# Fitting a minibinder to the strands and loops of human CKS2

A proline flanked by two glutamates marked this site on human cyclin-dependent kinases regulatory subunit 2 (CKS2). It sat in a loop beside strands bearing aromatic and aliphatic side chains.

Target sequence: MAHKQIYYSDKYFDEHYEYRHVMLPRELSKQVPKTHLMSEEEWRRLGVQQSLGWVHYMIHEPEPHILLFRRPLPKDQQK

Starting 88-residue minibinder: MSEIERRIEEKLAELRLPIRLLKRFSRKRILRSKRRRFRRKIRRYVRRMAIRHLGLSPGSPPFKRFVRDLVRIYEKAIAEAEEEEANQ

Predicted structure:
């Protein structure tokens, strides 16, 4: 993963949410705020490109280069 | 259930995904020479979470239990990744 491109995972799911994670190259990961979850504007400014609705919902501090995203599933896919 | 117990359960639920990623993705990124440093980062993170996010007093029984249990979960995930690597 030590190359200049952003890695986008496949999507995975639980009962209520769709998830994905994004791995940043080292230089870009240094620009990630350590004190707050990023807004859509903030992570787009880093160069993350993904459809609407994704929320940066948690910081896993031991792995700051991995951005954790989720968005709600449509109601017809929720049980 | 007490408010502290509810907060602990919520935090553990949030961590299920990052811990699962340790088993699948993060092991490919953890060099053997950096595993001790990574484990120290995990211990520091867990202790900070107990204090800052859960409000547990350092050294109290709920603090000790939470830290012990969560560190064990992380250590198990790392050990499982190491076993899979050795079997390939």
């Amino acid at each position: 993963m030590a190359h200049k491109q952003i890695y986008y995972s496949d999507k995975y799911f639980d009962e209520h949410y769709e998830y994905r994670h994004v791995m940043l190259p080292r230089e870009l990961s240094k620009q990630v705020p350590k004190t707050h979850l990023m807004s859509e504007e903030e992570w787009r400014r880093l160069g993350v490109q993904q459809s609407l609705g994704w929320v940066h919902y948690m910081i896993h501090e031991p792995e700051p280069h991995i951005l954790l995203f989720r968005r709600p599933l449509p109601k017809d896919q929720q049980k | 259930m007490s408010e502290i117990e509810r907060r602990i359960e919520e935090k553990l639920a949030e961590l299920r995904l990052p811990i699962r990623l340790l088993k699948r993705f993060s092991r490919k990124r953890i060099l053997r020479s950096k595993r001790r440093r990574f484990r120290r980062k995990i211990r520091r993170y867990v202790r900070r979470m107990a204090i800052r996010h859960l409000g547990l007093s350092p050294g109290s029984p709920p603090f000790k239990r939470f830290v012990r249990d969560l560190v064990r979960i992380y250590e198990k995930a790392i050990a499982e990744a190491e076993e899979e690597e050795a079997n390939q």

Every structure and every verdict on binding here was computed, not measured.

The binder's helix 1 lay across the strands, helix 2 met the loop around target Pro62, and helix 3 reached target His60. Each mutant was made from the best design so far, the baseline, and compared with it. Substitutions always refer to the binder.

## The Pro62 loop and the Tyr12 patch

For this binder, Leu21 to Glu with Tyr45 to Phe helped predicted binding greatly. On helix 1, position 21 moved from target His21 to Tyr12, while Phe45 on helix 2 still lay against target His60, Glu61 and Pro62. The pose shifted, bringing binder Leu22 onto target His21, His60 and Ile66. That seating may have been the benefit, though neither substitution was isolated. Both entered the baseline.

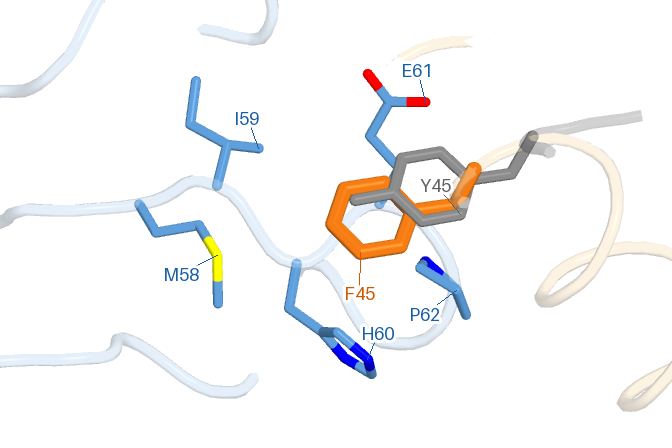
Tyr45 to Phe, with the old side chain gray, the new one orange and target Met58 through Pro62 blue. Each close-up shows one of several predicted models, with close polar atoms joined by dashes; the discussion ignores those that don't recur across predictions.

With Ile42 to Val and Phe45 to Tyr, predicted affinity fell. The shorter Val42 still touched target Pro62, and the restored hydroxyl hydrogen-bonded to the backbone of target Ile59. However, binder Phe25 came away from target His21, Met23 and Ile66, so lost packing on helix 1 may have outweighed the new bond.

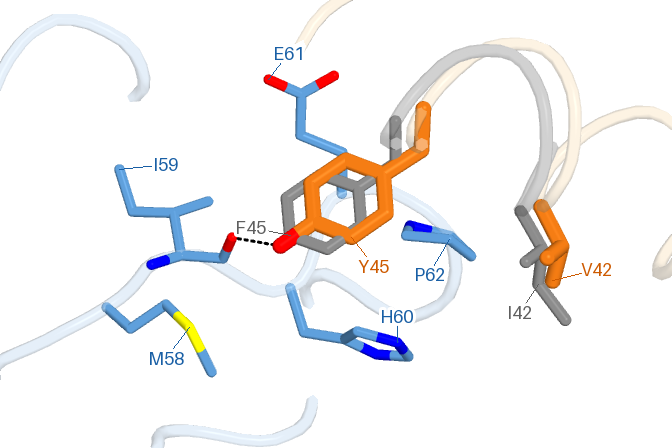
Phe45 to Tyr and Ile42 to Val beside target Met58 through Pro62.

Leu17 to Tyr with Glu21 to Tyr made for a far worse predicted binder. Both helix 1 rings met target Tyr12, and they hydrogen-bonded to the target backbone at Phe13 and Asp10, respectively. Meanwhile, binder Lys23 lost its salt bridge to target Glu63, and binder Phe25 left target Ile66. Accommodating the larger side chains perhaps disturbed the rest of the helix.

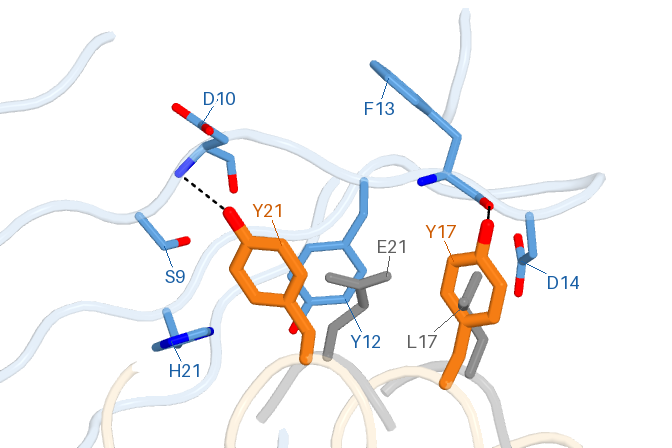
Glu21 to Tyr and Leu17 to Tyr near target Asp10, Tyr12, Phe13 and His21.

The modelled interaction of the Phe38 to Met, Tyr74 to His mutant lost much of the baseline's strength. Binder Phe38 had covered target Pro62 and Glu63, while binder Tyr74 had packed against and hydrogen-bonded to target His60. Aromatic faces often suit proline, which may explain part of the cost, but the mutant could not be placed reliably.

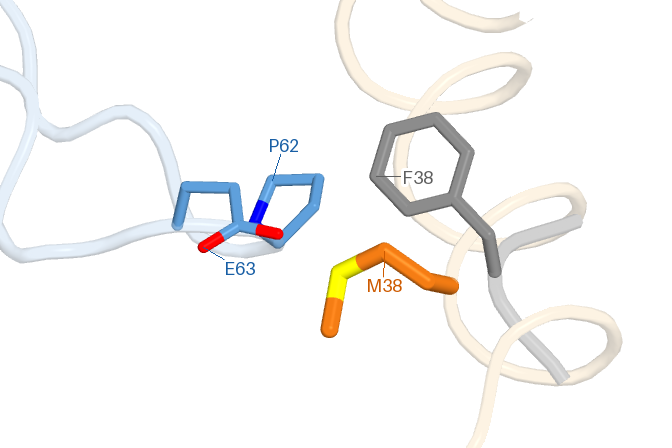
Phe38 to Met with target Pro62 and Glu63.

## Helix 1 across the strands

Modelling suggested that, upon Leu17 to Tyr and Pro18 to Trp, the binder lost a great deal of affinity. Leu17 had rested on target Tyr12 and Asp14, and Pro18 on target Tyr19. Tryptophan may have been too large for the proline's space, though no dependable pose emerged to check this.

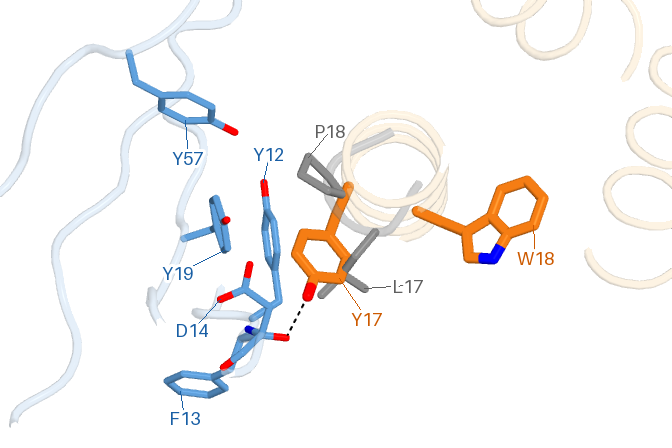
Leu17 to Tyr and Pro18 to Trp near target Tyr12, Asp14, Tyr19 and Tyr57.

Phe25 to Met with Ile30 to Arg severely hindered predicted binding. Phe25 had spread over a target patch including Tyr7, His21, Met23 and Ile66, whereas Ile30, in a binder loop, only grazed target Glu63. Losing the ring was the likelier cause, but the substitutions were not separated and the new placement was uncertain.

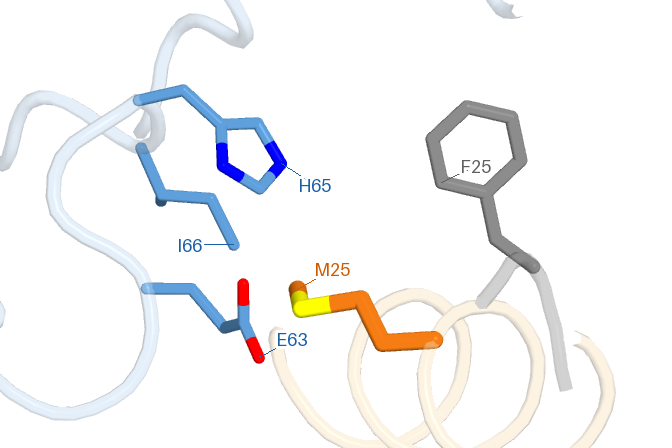
Phe25 to Met near target Glu63, His65 and Ile66, with the old binder laid onto the new pose.

With Leu17 to Ile and Leu22 to His, computed affinity fell sharply. Leu22 had nestled against target His21, His60 and Ile66, where a polar ring might fit poorly. Isoleucine also moved the branch point of the side chain facing target Tyr12 and Asp14. The resulting complex was too uncertain to distinguish these explanations.

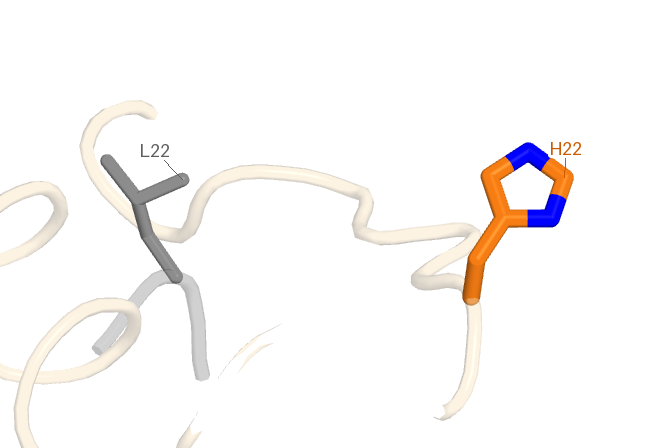
Leu22 to His, with the old binder laid onto the new pose and no target residue close enough to draw.

## Helix 2 and the loop glutamates

Against the target, Glu21 to Lys, Lys23 to Ile and Phe38 to Tyr together made for a better predicted binder. Tyr38 kept the ring on target Pro62 and added a hydrogen bond to target Glu63. That glutamate lost binder Lys23 as a salt-bridge partner but gained binder Arg29. Position 21 stayed on target Tyr12 despite the charge reversal, suggesting that this contact did not need a particular charge. All three substitutions were carried forward.

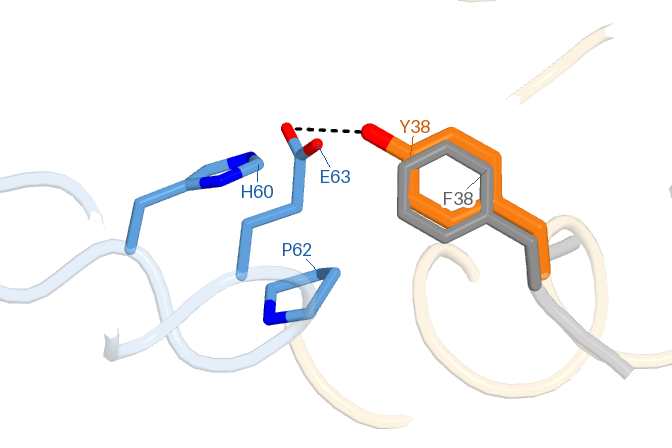
Phe38 to Tyr with target His60, Pro62 and Glu63.

The interaction made by the Phe45 to Tyr, Ser57 to Ala mutant lost predicted strength against this new baseline. Tyr45 again reached the backbone of target Ile59, while loop position 57 had no lasting target contact in either form. Binder Pro18 slipped off target Tyr19, possibly offsetting the added hydrogen bond.

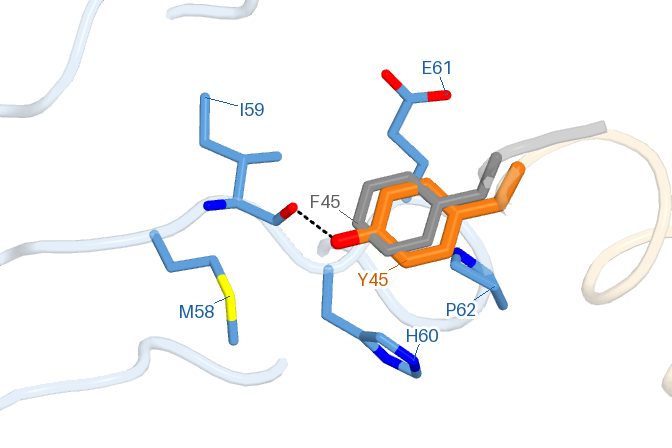
Phe45 to Tyr beside target Met58 through Pro62.

Modelling suggested that, upon Arg27 to Trp, Ile42 to Val and Phe45 to Tyr, the binder roughly retained its affinity. Val42 packed against target Pro62 and Tyr45 bonded to the target Ile59 backbone, while position 27 stayed out of the interface. Binder Tyr38 lost its hydrogen bond to target Glu63, and binder Pro18 left target Tyr19. Gains and losses apparently balanced, and the baseline stood.

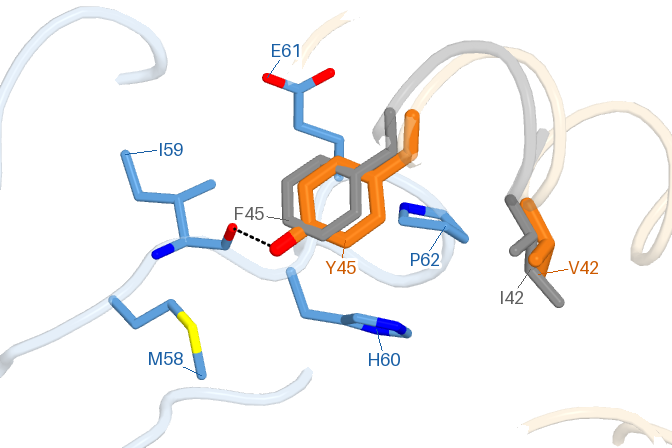
Phe45 to Tyr and Ile42 to Val along target Met58 through Pro62.

For this binder, combining Leu31 to Pro, Tyr38 to Phe and Phe45 to Tyr hindered predicted binding. Loop position 31 never settled on the target, and Tyr45 made its usual backbone bond. Target Glu63, however, lost both the hydrogen bond from binder Tyr38 and the salt bridge from binder Arg29, a plausible source of the decline.

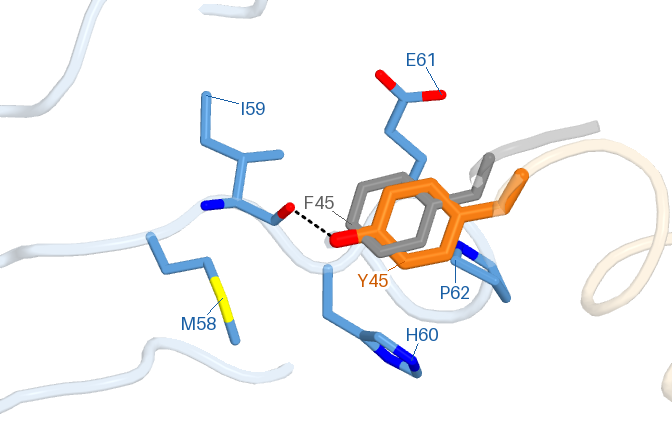
Phe45 to Tyr with target Met58 through Pro62.

## The contact face and flank of helix 1

With Lys21 to Ile and Phe25 to Leu, expected affinity fell steeply. Ile21 kept target Tyr12 and added target His21. Leu25 held target His21 and Met23 but missed Ser9 and Ile66, which the ring had reached, and binder Arg29 lost its salt bridge. Hydrophobicity alone seemed insufficient at position 25, although Ile21 may have shared the blame.

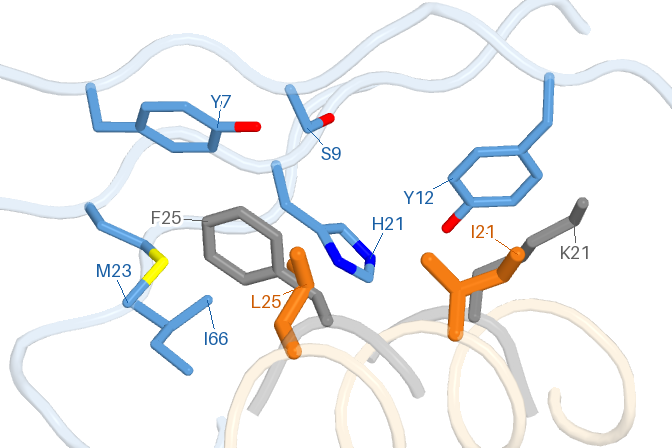
Phe25 to Leu and Lys21 to Ile among target Tyr7, Ser9, Tyr12, His21, Met23 and Ile66.

Arg27 to Trp on helix 1, with Asp69 to Glu on helix 3, made for a better predicted binder. Neither position held a stable target contact before or after. Elsewhere, binder Leu17 gained target Phe13 and Tyr19, and binder Ile42 regained target Pro62, while binder Arg29 let go of target Glu63 and His65. The contacts offered no direct explanation. Both substitutions joined the baseline.

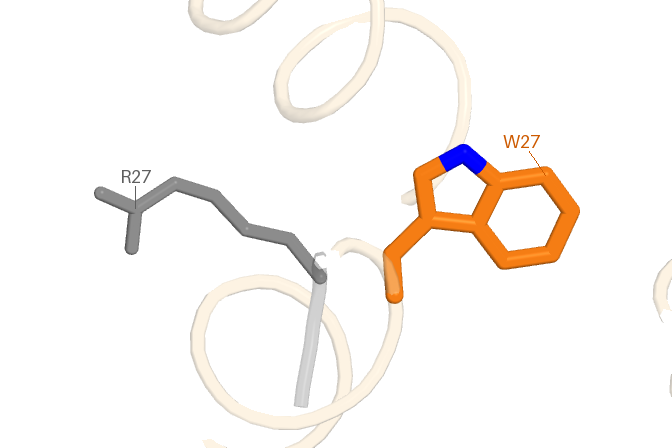
Arg27 to Trp, with no target residue near enough to draw.

The modelled interaction of the Glu14 to Lys, Lys21 to Gly and Ser26 to Arg mutant was far weaker than the baseline's. Arg26 replaced a hydrogen bond to target Glu63 with a salt bridge, but reversing the charge at position 14 removed the bridge to target Arg70. Gly21 scarcely reached target Tyr12, and binder Phe25 lost target Met23 and Ile66. The new ion pair apparently could not repay those losses.

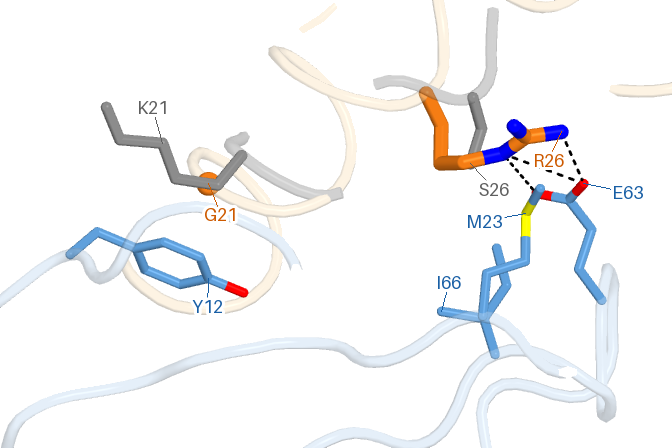
Ser26 to Arg and Lys21 to Gly with target Tyr12, Met23, Glu63 and Ile66.

## The rings facing the loop and strands

Modelling suggested that, upon Lys21 to Tyr and Phe45 to Lys, the binder lost much of its affinity. Tyr21 stayed on target Tyr12. Phe45 had covered target Ile59 through Pro62, whereas Lys45 kept only Glu61 and Pro62 and formed no salt bridge. A slender, charged chain probably replaced the ring poorly, and binder Glu14 also parted from target Arg70.

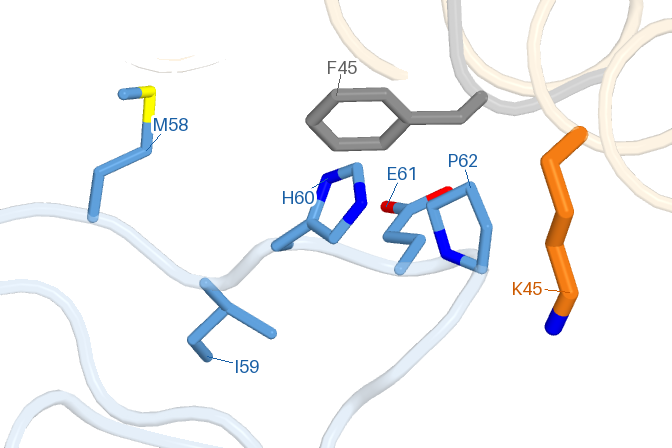
Phe45 to Lys beside target Met58 through Pro62.

Phe45 to Met with Arg52 to Asn was predicted to be about neutral for binding. Met45 lost target Ile59 but preserved packing on His60, Glu61 and Pro62, suggesting that a flexible nonpolar chain could stand in for the ring. Arg52 had only brushed target Glu61, and Asn52 made no lasting contact. Neither substitution was kept.

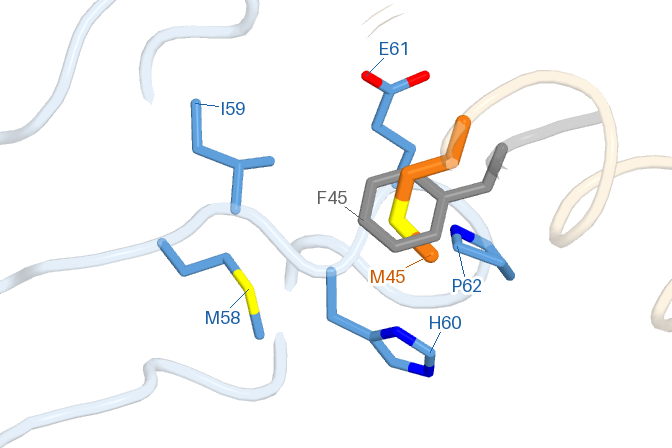
Phe45 to Met beside target Met58 through Pro62.

With Phe25 to Trp and Arg48 to Tyr, predicted affinity fell. Trp25 retained target Tyr7, Met23 and Ile66 but lost His21. On helix 2, neutral Tyr48 hardly reached target Glu61, where arginine had made a salt bridge. Either loss could have mattered, and the baseline stayed.

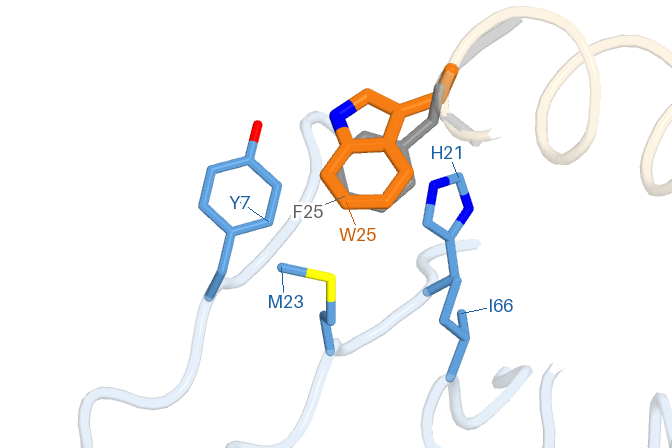
Phe25 to Trp with target Tyr7, His21, Met23 and Ile66.

## The whole interface

The best design, predicted to bind far better than the start, carried Leu21 to Lys, Lys23 to Ile, Arg27 to Trp, Phe38 to Tyr, Tyr45 to Phe and Asp69 to Glu.

Final sequence: MSEIERRIEEKLAELRLPIRKLIRFSWKRILRSKRRRYRRKIRRFVRRMAIRHLGLSPGSPPFKRFVRELVRIYEKAIAEAEEEEANQ

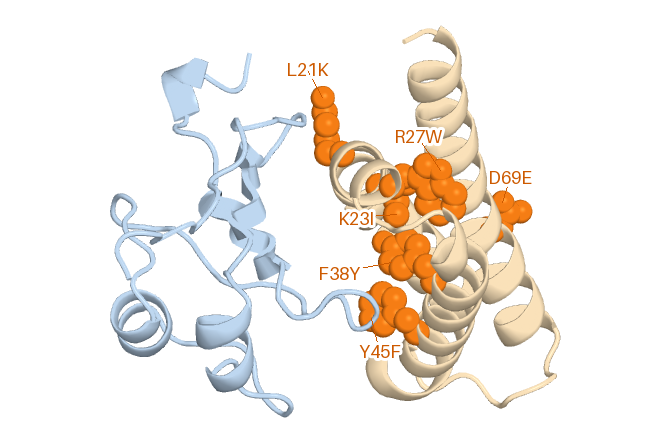
The final complex, with the target pale blue, the binder pale orange and side chains differing from the start as orange spheres.

On helix 1, the predictions favored a fitted nonpolar face: Leu17 on target Tyr12 and its neighbors, compact Pro18 on target Tyr19, Leu22 on target His60, Ile66 and Leu68, and Phe25 across target Tyr7, His21, Met23 and Ile66. A long side chain such as Lys21 suited target Tyr12.

Around the target's Pro62 loop, they favored binder Tyr38 for packing and hydrogen bonding, nonpolar Phe or Met at position 45, and Tyr74 against target His60. Polar partners completed the site, with binder Glu14, Ser26 and Arg48 meeting target Arg70, Glu63 and Glu61, respectively.

The predictions disfavored mutants that replaced Phe25, enlarged positions 17 and 18, put histidine at 22 or lysine at 45, or removed the charge partners at 14 and 48. No mutant restoring Tyr45 improved on its baseline, despite the extra hydrogen bond. Because the substitutions came in groups, these preferences remained inferences, but keeping the broad packing generally fared better than adding a polar bond at its expense.